# Nanobody mutations at the interface with a DUF1573 domain-containing protein

The target is a DUF1573 domain-containing protein from Mucilaginibacter terrenus.

Target sequence: MKLIICLLLFSMCSCGVQNTPILLYRSKGIPLIVTKQKISLKQGCHVDIVLKNTGLSALRKVFVDVNYYDASGYYIITTRSNIIDCLKPGQIASFATSAIISDTEPISKALVIPGLM

Starting nanobody binder, numbered sequentially: EVQLVESGGGLVRAGGSLRLSCAASLRTSPDVTYSMGWFRQDPGKEREFVAAINWYRGITSYPDSVKGRFTISKDNARNAVYLQMNNLKPEDTAVYYCAVFLHRKGSKEPDQYWGQGTQVTVSS

Computed backbone of the complex, before any changes:
């Protein structure tokens, strides 16, 4: 019965704290700033982030790692985005990665950390 | 400390399969959680993410380049993860590294531990 399933899902959301996860960013001294971000929970946790090079030099082999945590603050998994080969000063690039949830583990926080190879 | 030993690499023809193994020497405690993963690197290129698995819940992640062809799994009894690689292509040729991301409660981010790597070569 589709209506019953929908009501159960709404009840779990209202009681269960299925809020949109908090997306946090730590640049770790790399001159990359966030210009856009999105996190979605459809079929897992999908993180999209757009970064701008605010430095004076090109950045090479730019990626982000995303560390995922549950509501209790326990670490779950780390995923890494695709690598952008060269990001010139002032240039913007998009990064995406996701954690595929094999059961209904709630992700509450995603910490994005840029890296250079 | 964490030590990682990869095995199972080798030479295989395109379309073939290989299974990589990674054994970890880990000390578990209630304050520690971790995930394990596989990365790969060609000489002169950067290390590419291949697969990851959360140890306790089985949450997995793959990039599009390997999704549907590679499967990561774990064996709790052996403290090991496996990478089943099917329908291999020449572009899958690389040194494959096992990694552990270990998070102690209260720390800002997980620590990273890396294995020595195992060579996979896919001939056309």
């Amino acid at each position: 019965m589709k209506l019953i399933i929908c009501l159960l899902l709404f009840s779990m959301c209202s009681c269960g704290v299925q809020n949109t996860p908090i997306l946090l960013y730590r640049s770790k001294g790399i001159p990359l700033i966030v210009t856009k971000q999105k996190i979605s929970l459809k079929q897992g946790c999908h993180v999209d982030i757009v970064l701008k090079n605010t430095g004076l030099s090109a950045l090479r082999k730019v990626f982000v790692d995303v560390n995922y945590y549950d509501a209790s603050g326990y670490y779950i998994i780390t995923t890494r985005s695709n690598i952008i080969d060269c990001l010139k000063p002032g240039q913007i690039a998009s990064f995406a990665t996701s954690a595929i949830i094999s059961d209904t583990e709630p992700i509450s926080k995603a910490l994005v950390i840029p890296g250079l190879m | 400390e964490v030590q990682l030993v990869e095995s199972g690499g080798g030479l295989v023809r395109a379309g073939g399969s290989l299974r990589l193994s990674c054994a970890a020497s880990l000390r578990t405690s209630p304050d520690v959680t971790y995930s394990m993963g596989w990365f790969r690197q060609d000489p002169g290129k950067e290390r590419e993410f291949v697969a990851a698995i959360n140890w306790y819940r089985g949450i997995t992640s793959y990039p599009d380049s390997v999704k549907g062809r590679f499967t990561i799994s774990k064996d709790n009894a052996r403290n090991a993860v496996y990478l089943q690689m099917n329908n291999l292509k020449p572009e899958d040729t690389a040194v494959y590294y096992c990694a552990v991301f270990l998070h102690r409660k209260g720390s800002k981010e997980p620590d990273q531990y890396w294995g020595q790597g195992t060579q996979v070569t896919v001939s056309s």

All structures and binding effects reported here were computed; none were measured.

## CDR2 and CDR3 at the target's strands

Round 1 mutated binder serine 61 to threonine and lysine 108 to phenylalanine. Ser61, in CDR2, had hydrogen-bonded to the backbone of target Ser98. Lys108, in CDR3, had made a backbone hydrogen bond to target Tyr69 and lain near the like charge of target Arg26. With these mutations, the predicted interaction was undermined, and the starting design remained the incumbent. The complex could not be modelled reliably, so no contacts explained the loss.

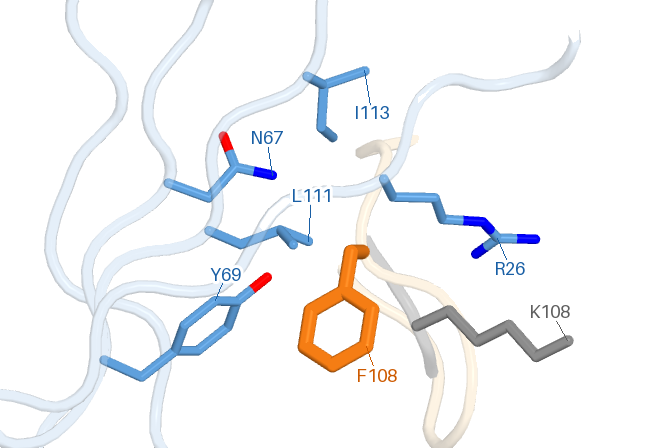
Lysine 108 to phenylalanine near target Arg26, Tyr69 and Leu111, with the old side chain gray, the new one orange and target residues blue. The close-ups each come from a single predicted structure, whose polar contacts are dashed; the discussion ignores those that don't recur across predictions.

Round 2 changed CDR2 isoleucine 59 to alanine and serine 61 to histidine. Ile59 had rested against target Ile101 and Glu105, while Ser61 bonded to target Ser98. The pair was predicted to destabilize binding and was dropped. The binder's placement was again uncertain, leaving the cause open.

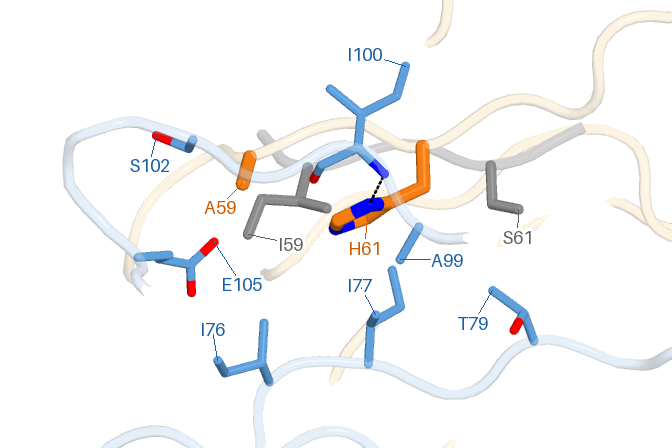
Isoleucine 59 to alanine and serine 61 to histidine, with target Ile77, Thr79, Ile100 and Glu105.

Round 3 combined tryptophan 55 to methionine, glycine 58 to leucine and lysine 108 to glutamate. Neither CDR2 residue had touched the target consistently, and Lys108 had faced target Arg26. This binder was expected to bind far more avidly than the incumbent, and replaced it. Glu108 formed a salt bridge with target Arg26, reached target Leu111 and kept the backbone bond, while Met55 and Leu58 made no lasting contact. Turning repulsion into attraction was the likeliest explanation, although the charge reversal was not tested alone.

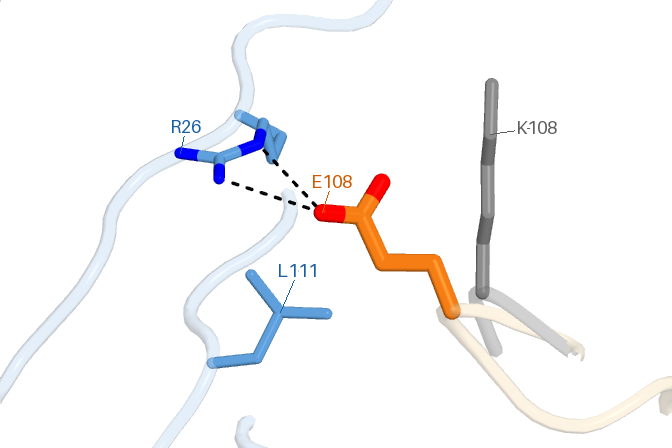
Lysine 108 to glutamate beside target Arg26 and Leu111.

## CDR2 and the target's acidic loops

Round 4 mutated arginine 57 to asparagine. In the incumbent, this CDR2 arginine had formed salt bridges with target Asp70 and Glu105. Due to the mutation, the modelled interaction was severely weakened, and Arg57 was kept. Asn57 only grazed target Glu105. The short, polar side chain probably surrendered the charge pairing without offering nonpolar contact in return.

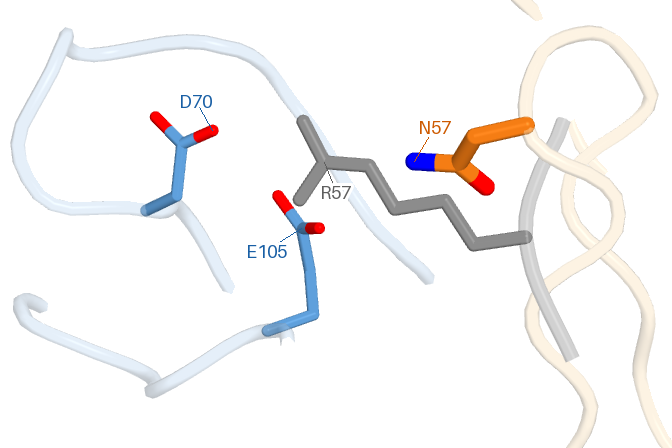
Arginine 57 to asparagine near target Asp70 and Glu105.

Round 5 changed threonine 33 to arginine and leucine 58 to proline. Thr33, in CDR1, had brushed target Tyr75, and Leu58 had lacked a consistent partner. The predicted effect on binding was stabilizing, and both mutations entered the incumbent. Arg33 lay against target Tyr74 and Tyr75. Pro58 met target Ser102 and Asp103, with a backbone-to-backbone hydrogen bond to the former, and binder Arg57 moved its salt bridge to target Asp103. Proline may have held CDR2 in a suitable shape, but this round could not separate the two mutations.

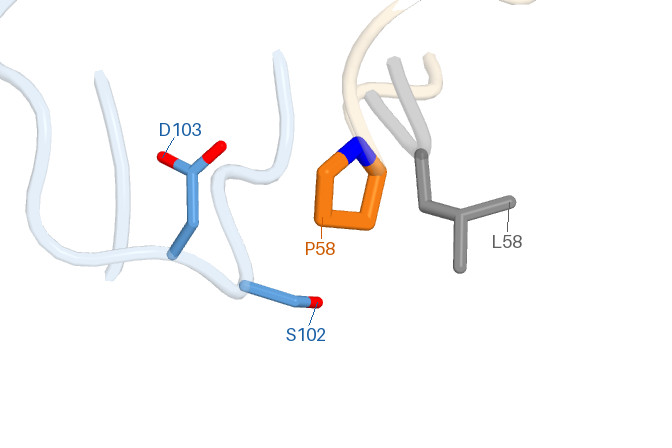
Leucine 58 to proline beside target Ser102 and Asp103.

Round 6 mutated serine 61 to tyrosine, replacing the hydroxyl that had bonded to the backbone of target Ser98. The variant was expected to bind much less avidly than the incumbent and was set aside. Tyr61 leaned on target Ala99 and Ile100 without that bond, and binder Phe49 and Asn54 lost packing against the target. A large ring probably fitted poorly where serine had approached the strand closely.

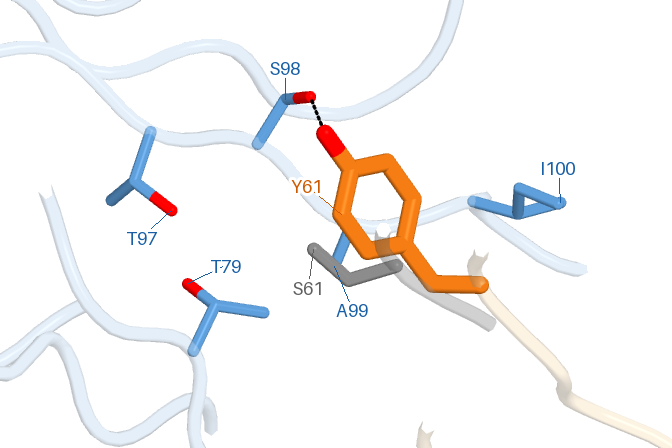
Serine 61 to tyrosine among target Thr79, Ser98, Ala99 and Ile100.

## The surface around target Tyr75 and its flanks

Round 7 introduced serine 35 to asparagine, phenylalanine 101 to leucine and proline 110 to tyrosine. All three original residues had touched target Tyr75, with Ser35 of CDR1 hydrogen-bonding to it. Ser35 had also met target Ile77, while Phe101 and Pro110 of CDR3 met target Thr78 and Asn67, respectively. Together the mutations sharply undermined the predicted interaction and were discarded. No dependable binding arrangement emerged, so a disrupted fit around the target tyrosine remained only a plausible explanation.

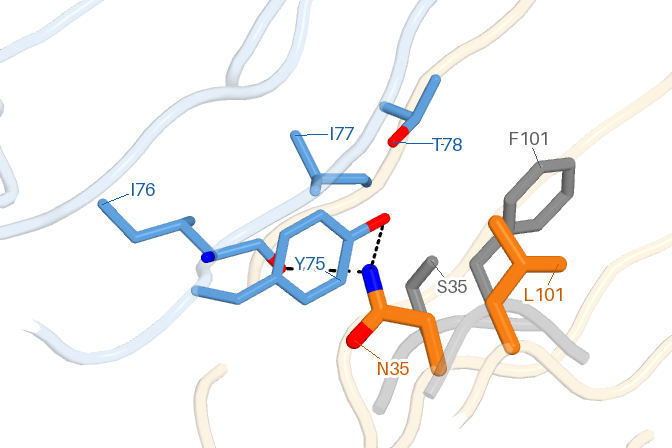
Serine 35 to asparagine and phenylalanine 101 to leucine, with target Tyr75, Ile76, Ile77 and Thr78.

Round 8 changed arginine 33 to valine and isoleucine 59 to tryptophan. Arg33 had covered target Tyr74 and Tyr75, and Ile59 had nestled among target Ile76, Ile77 and Ile101. The modelled effect on binding was strongly destabilizing, and the incumbent stood. Val33 scarcely reached target Tyr75. Trp59 kept target Ile76 but exchanged the other isoleucines for polar Ser102 and Glu105, suggesting that the ring was too bulky for this aliphatic patch, though neither mutation was isolated.

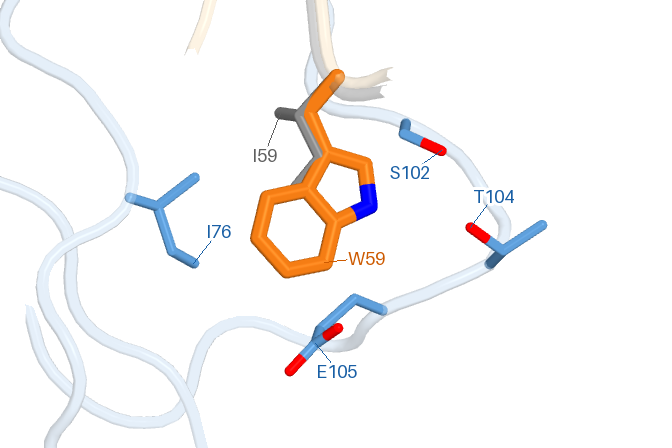
Isoleucine 59 to tryptophan near target Ile76, Ser102 and Glu105, with the old binder superimposed on the new pose.

Round 9 combined arginine 33 to threonine, proline 58 to glycine and glutamate 108 to phenylalanine. Arg33 had contacted target Tyr74 and Tyr75, Pro58 had met target Ser102 and Asp103, and Glu108 had paired with target Arg26 and Lys28. This binder was predicted to bind far less avidly, so the incumbent was retained. Thr33 still touched target Tyr74, but Gly58 disengaged, and Phe108 lay against target Arg26 and Leu111 without salt bridges. Lost charge pairing and a looser CDR2 could both have contributed.

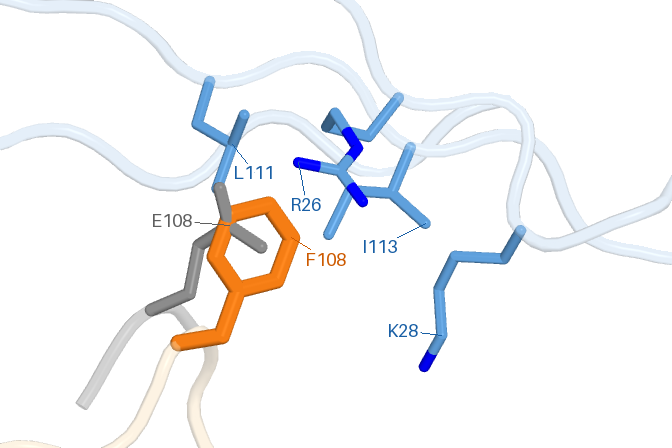
Glutamate 108 to phenylalanine among target Arg26, Lys28, Leu111 and Ile113.

Round 10 mutated serine 35 to alanine and arginine 57 to tyrosine. Ser35 had hydrogen-bonded to target Tyr75, while Arg57 had paired with target Asp103 and bonded to the backbone of target Glu105. With both changes, the computed interaction was weakened, and neither was kept. Ala35 preserved its packing but lacked the hydroxyl. Tyr57 hydrogen-bonded to target Asp70 and touched target Ile76 and Pro106, which apparently did not offset the polar contacts lost at both positions.

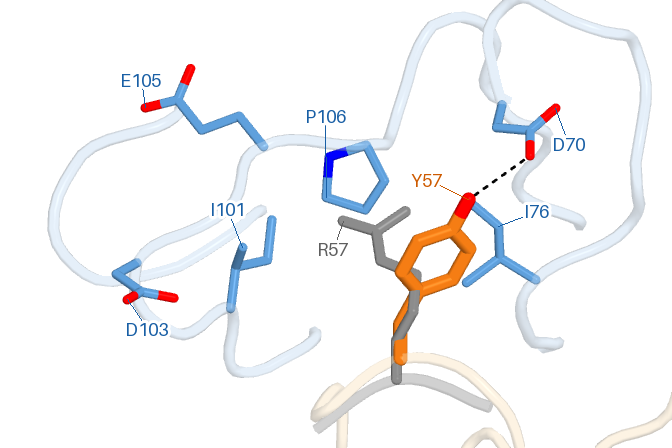
Arginine 57 to tyrosine with target Asp70, Ile76, Asp103, Glu105 and Pro106.

Round 11 tested arginine 33 to threonine alone, removing the long side chain that had rested on target Tyr74 and Tyr75. The reversion was predicted to stabilize binding and became the incumbent. Thr33 only skimmed target Tyr75, so its own contacts did not explain the gain. Elsewhere, binder Arg57 switched from target Asp103 to Asp70. Because this design differed from that of round 3 only at position 58, the benefit in round 5 could now be assigned to proline.

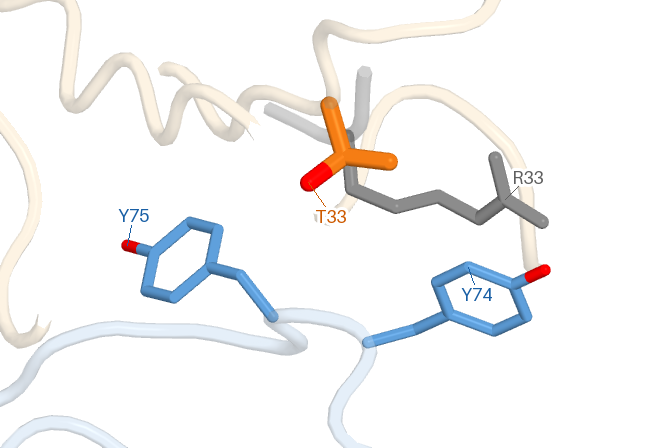
Arginine 33 to threonine beside target Tyr74 and Tyr75.

Round 12 introduced tyrosine 34 to phenylalanine, serine 61 to isoleucine and phenylalanine 101 to serine. Tyr34, in CDR1, had marginal contact with target Tyr75. Ser61 now bonded to the backbone of target Ile100, and Phe101 lay against target Tyr75 and Thr78. The variant was expected to bind much less avidly than the incumbent and was rejected. Its position on the target was unresolved, so losing the hydroxyl at 61 or the ring at 101 could only be suspected.

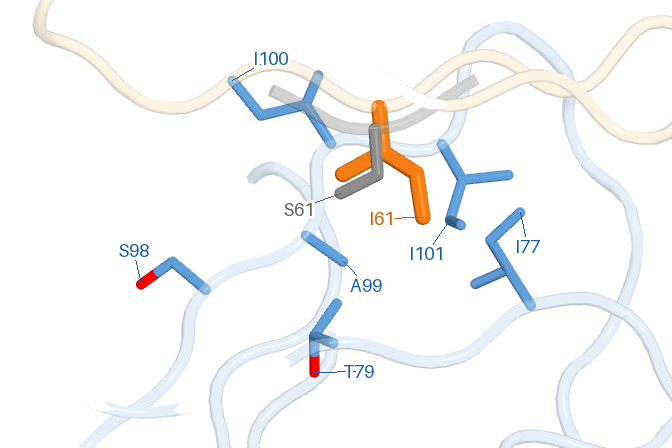
Serine 61 to isoleucine near target Thr79, Ser98, Ile100 and Ile101.

## The CDR2 and CDR3 flanks

Round 13 mutated isoleucine 53 to leucine, at a CDR2 position that had hardly touched target Ile77. Due to this mutation, the predicted interaction was greatly undermined, and Ile53 stayed. Leu53 made the same marginal contact, but binder Thr60 lost its backbone bonding to target Ser102. The altered branching may have shifted the loop, although local contacts did not explain so large a loss.

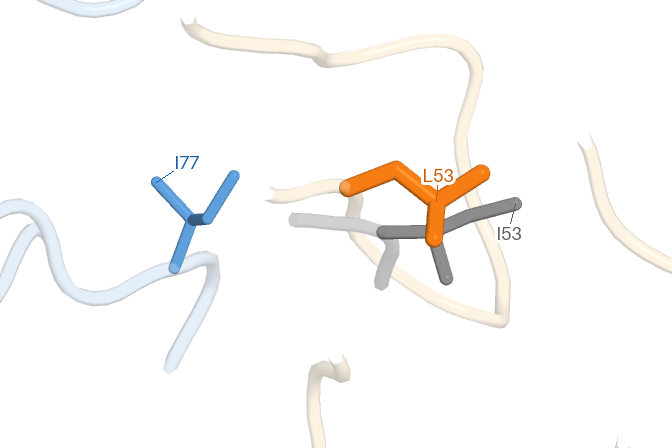
Isoleucine 53 to leucine near target Ile77.

Round 14 changed glutamate 108 to aspartate. Glu108 had formed a salt bridge with target Arg26, touched target Leu111 and made a backbone bond to target Tyr69. The computed effect on binding was strongly destabilizing, and glutamate was retained. Asp108 kept the salt bridge and backbone bond but no longer reached target Leu111, and CDR2 contacts also shifted. Side-chain length therefore appeared to matter alongside charge.

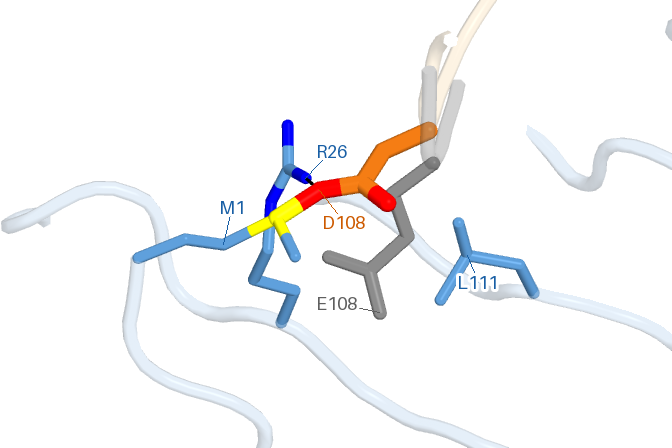
Glutamate 108 to aspartate with target Met1, Arg26 and Leu111.

Round 15 mutated serine 35 to glycine and arginine 57 to lysine. Ser35 had bonded to target Tyr75 and touched target Ile77, while Arg57 had paired with target Asp70. This binder was predicted to bind far less avidly than the incumbent and was not carried forward. Gly35 lost the hydrogen bond and nearly all its packing, and Lys57 paired with target Glu105 instead. Either change could have been responsible, but keeping a positive charge at 57 did not suffice here.

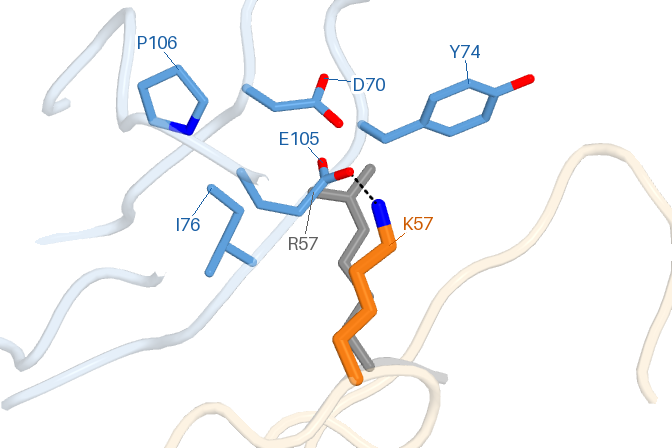
Arginine 57 to lysine among target Asp70, Ile76, Glu105 and Pro106.

Round 16 changed asparagine 54 to serine and arginine 57 to isoleucine. Asn54, in CDR2, had hydrogen-bonded to the backbone of target Ile76, and Arg57 had paired with target Asp70. With these mutations, the modelled interaction was reinforced, and both were adopted. Ser54 kept the bond and added packing against target Ile76, while Ile57 settled against target Ile76 and Pro106. Binder Pro30 and Thr33 also gained hydrogen bonds to target Tyr74 and Tyr75, respectively. Compact packing may have outweighed the lost salt bridge, though neither mutation was tested alone.

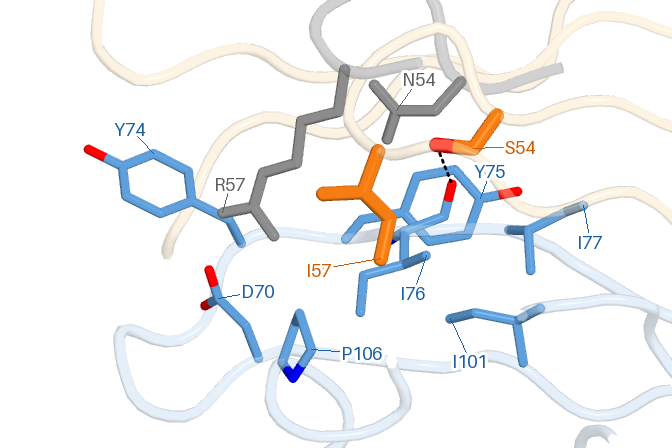
Asparagine 54 to serine and arginine 57 to isoleucine, with target Asp70, Tyr74, Tyr75, Ile76 and Pro106.

## The whole interface

The round 16 design was the best overall, with a confidently modelled interface and predicted binding far stronger than at the start. It differed from the starting binder by Ser54, Met55, Ile57, Pro58 and Glu108.

Final sequence: EVQLVESGGGLVRAGGSLRLSCAASLRTSPDVTYSMGWFRQDPGKEREFVAAISMYIPITSYPDSVKGRFTISKDNARNAVYLQMNNLKPEDTAVYYCAVFLHRKGSEEPDQYWGQGTQVTVSS

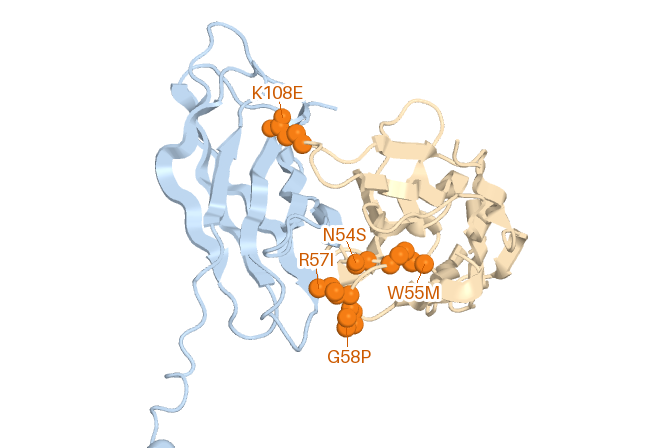
The final complex, with the target pale blue, the binder pale orange and side chains that differ from the start as orange spheres.

The predictions favored a close fit around target Tyr74 to Thr78, supplied by binder Thr33, the hydroxyl of Ser35, the rings of Phe101 and Pro110, and His103. Threonine outperformed arginine at 33. The evidence for Ser35, Phe101 and Pro110 came only from combined mutations, and His103 was never varied.

Beside target Arg26 and Lys28, the predictions favored acidic residues: glutamate at binder position 108, next to the unvaried Glu109. Designs with lysine, phenylalanine or the shorter aspartate at 108 fared worse.

In CDR2, they favored isoleucine at 53, proline at 58, and compact Ser54, Ile57 and Ile59 against the nonpolar patch of target Ile76, Ile77, Ile101 and Pro106. A salt bridge at 57 was dispensable when Ile57 accompanied Ser54, whereas designs with asparagine, tyrosine or lysine there lost ground. Position 61 appeared to need a small hydroxyl near the target backbone, since every variant that replaced its serine did worse. Above all at 59 and 61, the predictions argued against adding bulky rings.